Interviewer: How does the starting design, a 92-residue minibinder, sit on its target, a DUF5348 domain-containing protein from Planococcaceae?

Target: MSYFSKSSTAISLEDTEKEFGKLKRQLHDLLYRLGDDGENIASSWDVDERFLIQQYRGLTEKLDDIHRKLEYLSKDVVSEGPIFHNSAGRYEMLNGDYFTSGSTIELLVKNEDERAYWIQTIIEHNGDDYYAVALGRETSINGMTARLRR

Starting design: MEKEELLKRAKELIKKLDKMFPNDIHIFDDIIRMFRIGISGYRRDRKEAKEIFEKLLDKLNDEEKKLLEEFSDLVEDVRENVIDDVSEFQVN

In silico complex, binder last:
């Protein structure tokens, strides 16, 4: 330790994506062996082993959630543009793609005081209209910029 | 069945099902949820899709049940042929 010359300690997005790509592949293999709920972990009558098995099943479910997110982020954006309420009571893109309850979508949120940012959300129906879960039932999605990953 | 013909059949069934429930947007949305989840490689998702399918059967008349069963068989074929681009169906 001579100087602390300030080198960059930040990891680039590119390097971050490379590391998560490695993790995604490892998780794929692990979840295949364990099952997505850890159901393939052998059972036991021993009380201490049953505790550990339950802990690893819980961890497996968390790793499955992570793997699903990594799979989602690895998909390409295949369409991007405004969505509008149509005469059938649904929201659609200009190419005619439309959304149903449970759809995953990314929306561009624009706040007057902040830079725009993308959110990942699910579209649901409240009995009157569709809404984005992440934005809440009171925020209209009509005219927002959306994009789909496939 | 070949991938291209399978996709064409799926699009046709989706359009037909969309027209059958004009006054109940939730039934069609549940059918599409069943499809989206049912083509998943995850065991939990296929279990959920089966539960949605069975719940839908309780709500449908005989004609509607036949179409749902045809669509459910198609979902299985889609999954087995590793079709992962649902954007071609225009329903998300």

Designer: Its second helix lies against target R90, Y98, T100 and S101. Its third helix and the preceding loop meet a largely acidic patch including target D36, D37, D64 and D65, while its tail runs alongside target Y98 to S103. All structures and binding effects here are computed predictions rather than measurements. Each design is compared with the parent sequence, the best so far.

Interviewer: Binder D29 forms a salt bridge with target R90, hydrogen bonds to S101 and Y130, and rests against T100. What does D29E do?

Designer: Predicted binding is far weaker, and the binder has no reliable placement. Glutamate keeps the charge but adds a methylene, which may push the carboxylate past its partners.

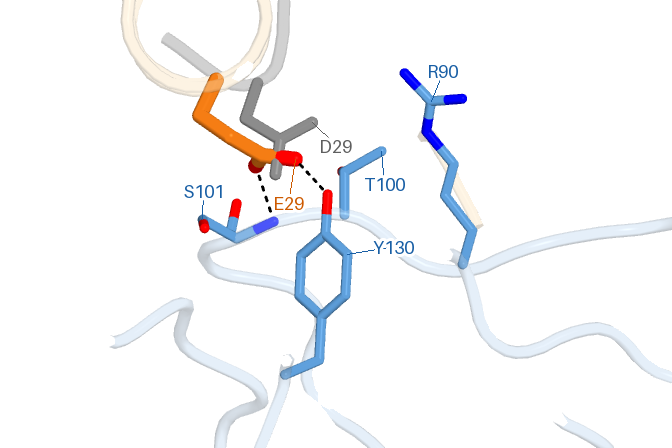
D29E with target R90, T100, S101 and Y130, showing the old side chain in gray, the new in orange and target residues in blue. Throughout, dashed lines are the polar contacts of just the one model drawn; only those that persist from model to model count as bonds in the text.

Interviewer: And I32V, where the binder's isoleucine leans on target T100?

Designer: It ranks about the same, so the parent sequence stays. Valine still reaches T100, suggesting that a smaller branched side chain suffices, though binder F28 loses touch with target R90.

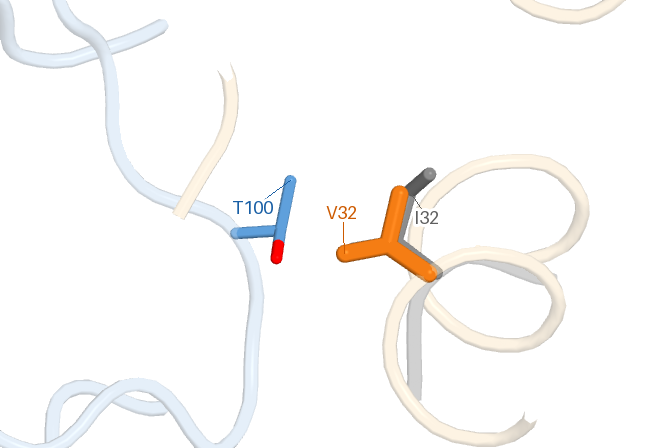
I32V beside target T100.

Interviewer: Binder R36 hydrogen bonds to target T100 and the backbone of G102. How does R36M fare?

Designer: Predicted binding is essentially unchanged, and the mutation is not kept. Methionine makes no lasting target contact, so the arginine's hydrogen bonds appear dispensable.

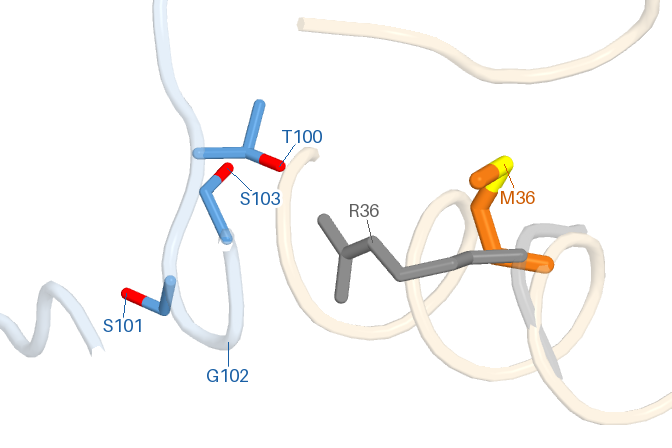
R36M with target T100, S101, G102 and S103.

Interviewer: What about F28L+R44M? Binder F28 lies against target R90, Y98 and T100, and binder R44 forms salt bridges with target D36, D64 and D65.

Designer: That design is predicted to bind worse. Leucine only grazes R90, while methionine keeps a backbone hydrogen bond to D36 but loses the salt bridges. Either reduced aromatic packing or lost charge pairing could be responsible.

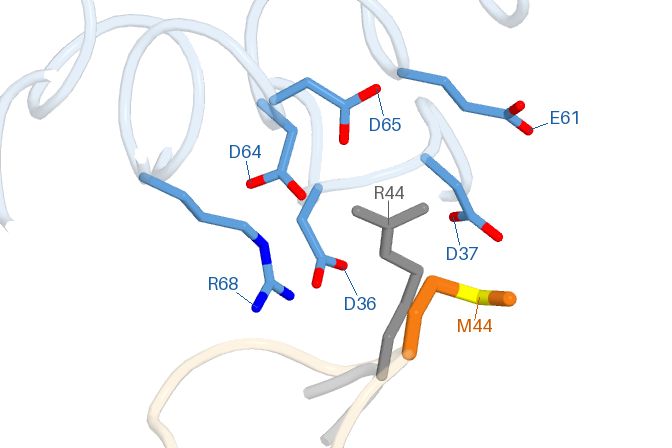
R44M with target D36, D37, E61, D64, D65 and R68.

Interviewer: D29F puts a ring where the binder's aspartate meets target R90, S101 and Y130. What happens?

Designer: It ranks far lower, with no dependable bound arrangement. Phenylalanine cannot replace the salt bridge or hydrogen bonds, and its bulk probably crowds this polar site.

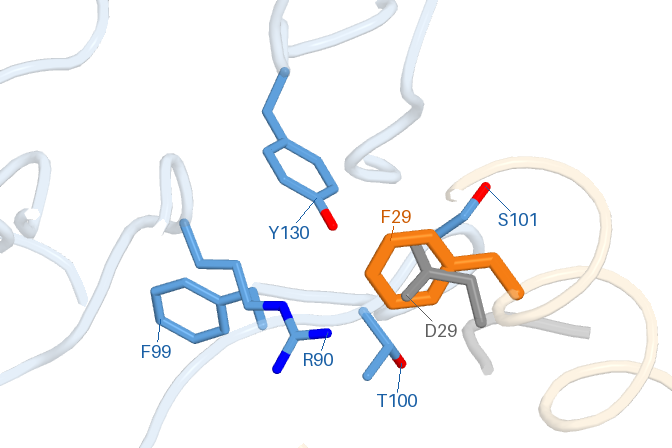
D29F with target R90, F99, T100, S101 and Y130.

Interviewer: In R36Y+R43F, the first binder arginine contacts target T100 and G102, and the second pairs with target D37 and E39. How do aromatics compare?

Designer: Predicted binding is much weaker, and the complex is too uncertain to read contacts from. Rigid rings may fit poorly where flexible, charged side chains sit, but neither mutation can be singled out.

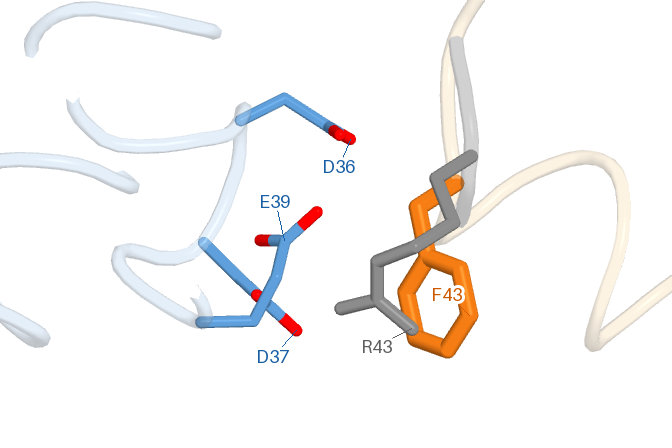
R43F with target D36, D37 and E39.

Interviewer: Binder S87 touches target R150, and binder N92 hydrogen bonds to target Y98, T100, S103 and R150, largely through its backbone. What comes of S87W+N92L?

Designer: The ranking hardly moves, and the parent sequence stands. Tryptophan still lies against R150, but leucine merely brushes Y98. The tail's hydrogen bonds may contribute little, unless tryptophan compensates for them.

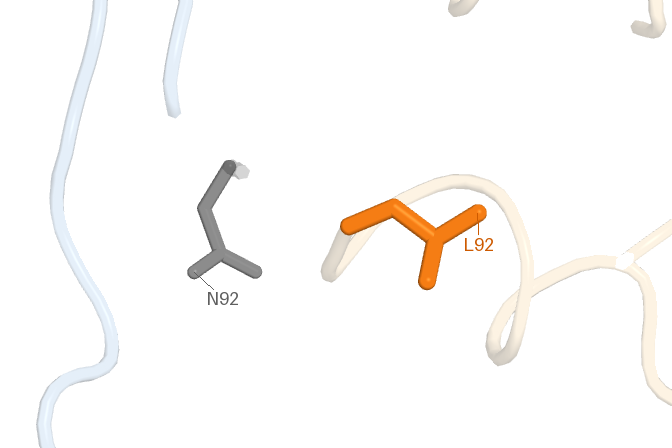
N92L, with the old binder laid onto the new pose.

Interviewer: And V86Y+N92L, pairing that same replacement of N92 with one at binder V86, which skims target R150?

Designer: It is predicted to bind about as well, and neither mutation is carried forward. Tyrosine finds no stable contact, and leucine again only grazes target Y98. This strengthens the inference that the tail is not a major anchor.

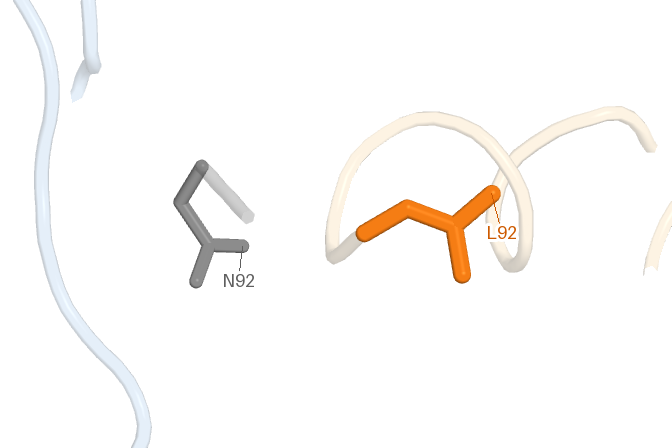
N92L in V86Y+N92L, with the old binder superimposed on the new pose.

Interviewer: What does D29Y do in place of the binder aspartate that engages target R90, S101 and Y130?

Designer: It is predicted to bind far worse, and no trustworthy placement emerges. With glutamate, phenylalanine and tyrosine all faring alike, the site seems to need both negative charge and short reach.

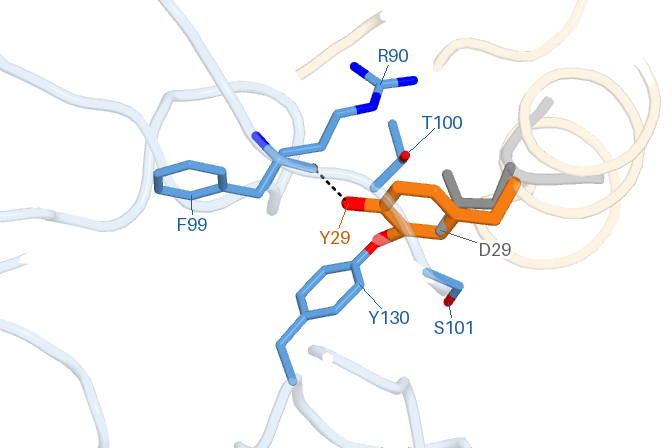
D29Y with target R90, F99, T100, S101 and Y130.

Interviewer: How about R44F+N92K? Binder R44 pairs with target D36, D64 and D65, while binder N92 bonds to the target backbone at Y98 and T100.

Designer: This design ranks much lower and has no convincing bound position. Since position 92 tolerates leucine, a hydrophobic ring among the target's acids is the likelier cause, although the lysine may also contribute.

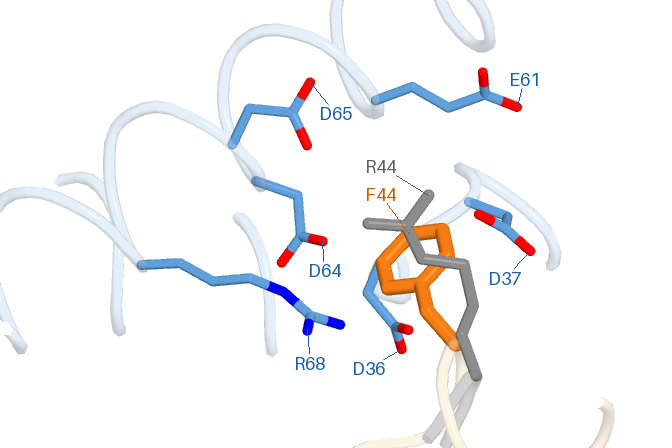
R44F laid onto the earlier design's pose, with target D36, D37, E61, D64, D65 and R68.

Interviewer: D18, in the binder's first helix, hydrogen bonds to target Y98. What does D18E do?

Designer: Predicted binding is stronger, and D18E joins the parent sequence. Glutamate keeps the hydrogen bond and also packs against Y98, plausibly thanks to its extra methylene. Contacts shift elsewhere too, with binder Q90 moving from target Y98 to R149 and R150, so the benefit may not be wholly local.

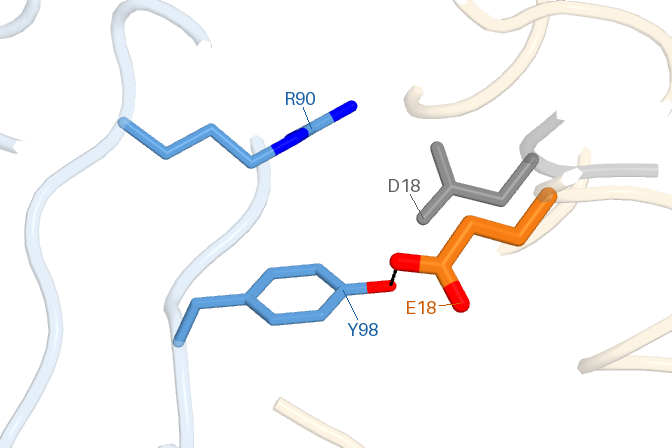
D18E with target R90 and Y98.

Interviewer: In the binder's loops, N23 has no persistent target contact and S87 now just brushes target R150. How does N23D+S87D fare?

Designer: It ranks lower. Binder D87 gains a salt bridge with target K75, binder D23 stays unengaged, and binder Q90 loses its hold on target R149 and R150. That loss might matter, but the contacts do not clearly explain the decline.

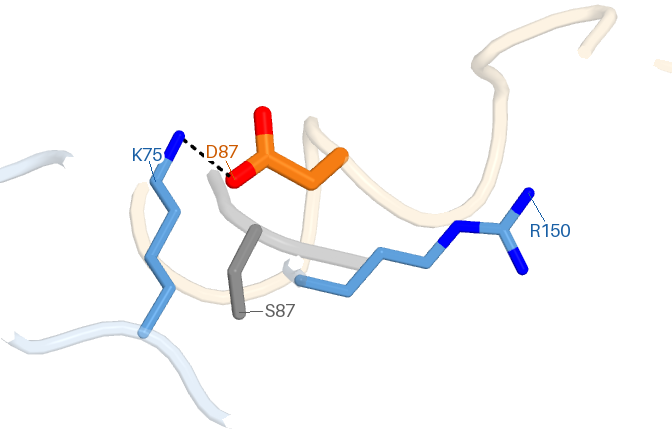
S87D with target K75 and R150.

Interviewer: Binder H26 rests on target H125. Binder R43 now touches target E39 and makes a backbone hydrogen bond to D36. What about H26K+R43A?

Designer: The pair is predicted to bind better, and both mutations enter the parent sequence. Lysine has no consistent target contact, while alanine sits against D36. Binder R46 gains a salt bridge with target D36, and binder Y42 adds contacts with target H67 and R68. The smaller alanine may let its neighbors settle onto the target, but the credit cannot be divided between the mutations.

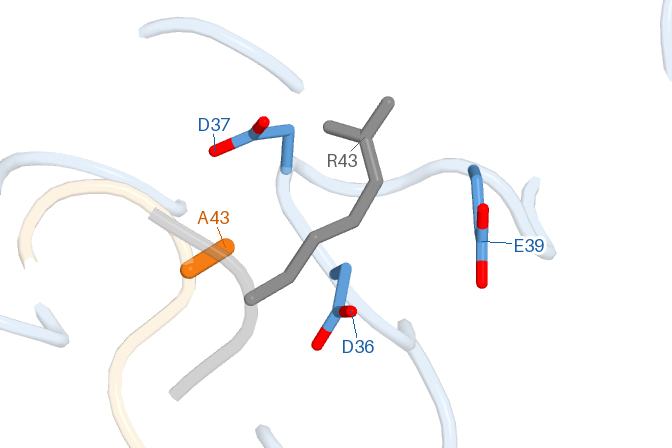
R43A with target D36, D37 and E39.

Interviewer: Binder R44 now pairs with target D65, close to the target's like-charged R68, and binder K47 pairs with target D37. What follows from R44Y+K47H?

Designer: Predicted binding is weaker. Neither new side chain holds a target contact, and binder Y42 loses its packing against target H67. Removing positive charges opposite an acidic surface is a plausible reason.

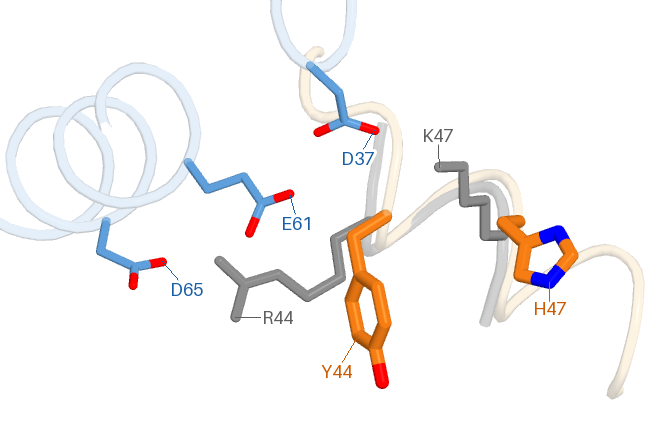
R44Y+K47H with target D37, E61 and D65.

Interviewer: And D45P+K47R, where binder D45 forms a salt bridge with target R68, and binder K47 with target D37?

Designer: It ranks far lower, leaving the binder's position unresolved. Arginine preserves the charge, so proline is the stronger suspect: it removes an acid and a backbone hydrogen bond donor, and may distort the third helix. This design cannot separate the two.

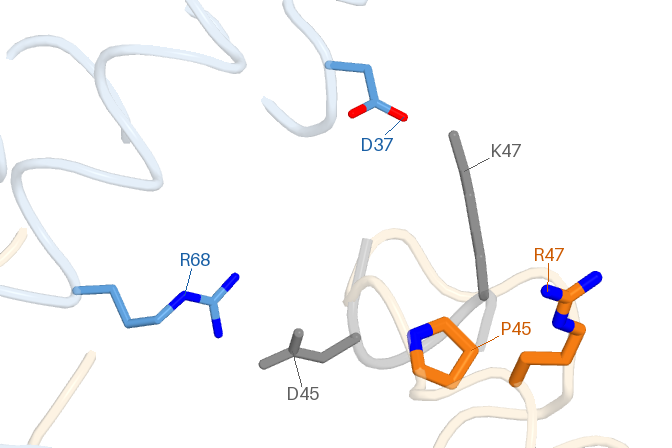
D45P+K47R laid onto the earlier design's pose, with target D37 and R68.

Interviewer: What does S87D do alone, given the binder serine's glancing contact with target R150?

Designer: Predicted binding stays about level, so serine remains. Aspartate touches R150 and again pairs with target K75, perhaps gaining only enough to offset shedding water. That casts some suspicion on N23D in the earlier pair, though the parent sequence differs.

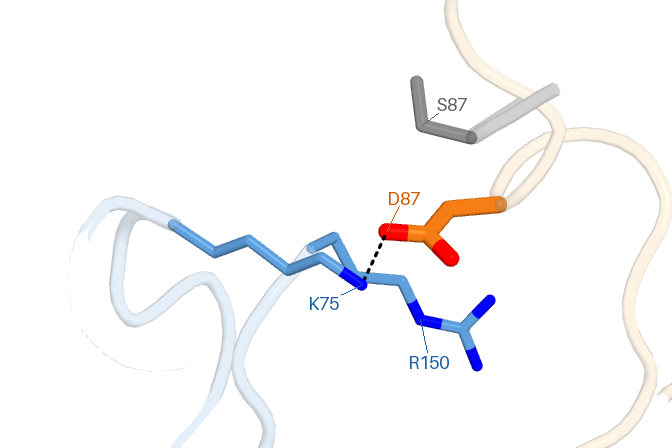
S87D beside target K75 and R150.

Interviewer: Binder Q90 now lightly touches target K75. How does Q90Y compare?

Designer: It ranks about level and is not adopted. Tyrosine only skims target R150, consistent with a loosely engaged tail.

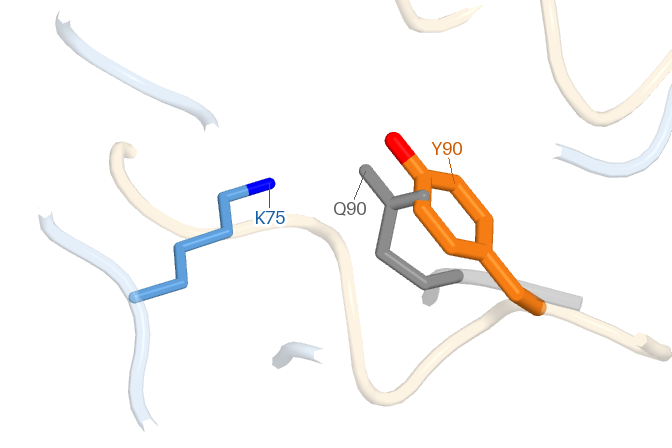
Q90Y with target K75.

Interviewer: Which design comes out best overall?

Designer: D18E+H26K+R43A, which is predicted to bind far better than the starting design and has a confidently modelled interface.

Its sequence is: MEKEELLKRAKELIKKLEKMFPNDIKIFDDIIRMFRIGISGYARDRKEAKEIFEKLLDKLNDEEKKLLEEFSDLVEDVRENVIDDVSEFQVN

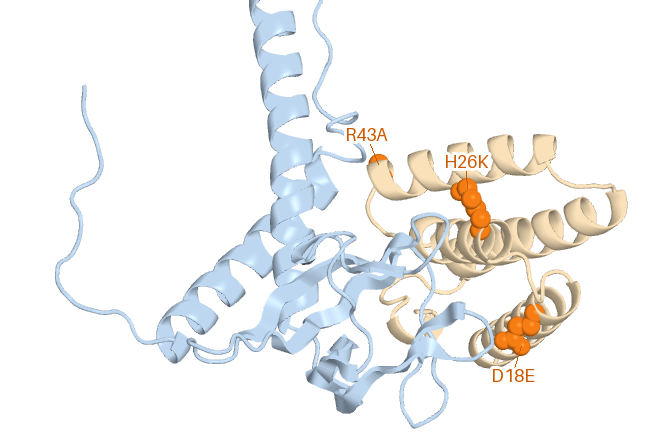
The final complex, with the target pale blue, the binder pale orange and the side chains of D18E+H26K+R43A as orange spheres.

Interviewer: What does this target want from a binder?

Designer: The predictions favor a short acid, aspartate, at binder position 29, facing target R90, S101 and Y130, and the longer glutamate at binder position 18, against target Y98. Nearby, binder F28 supplies aromatic packing, though its contribution is never isolated.

At the acidic patch, they favor complementary charges: binder R44, R46 and K47 meet target D65, D36 and D37, while binder D45 pairs with target R68 and binder Y42 packs alongside. The binder's small A43 is favored together with K26. The evidence for this patch comes from modelled contacts and paired mutations, so individual roles are less certain.

The binder's tail tolerates several substitutions without predicted gain, as positions 32 and 36 tolerate valine and methionine respectively. The predictions argue against enlarging binder D29, and probably against proline in the third helix or trading that helix's positive charges for bulky, uncharged side chains.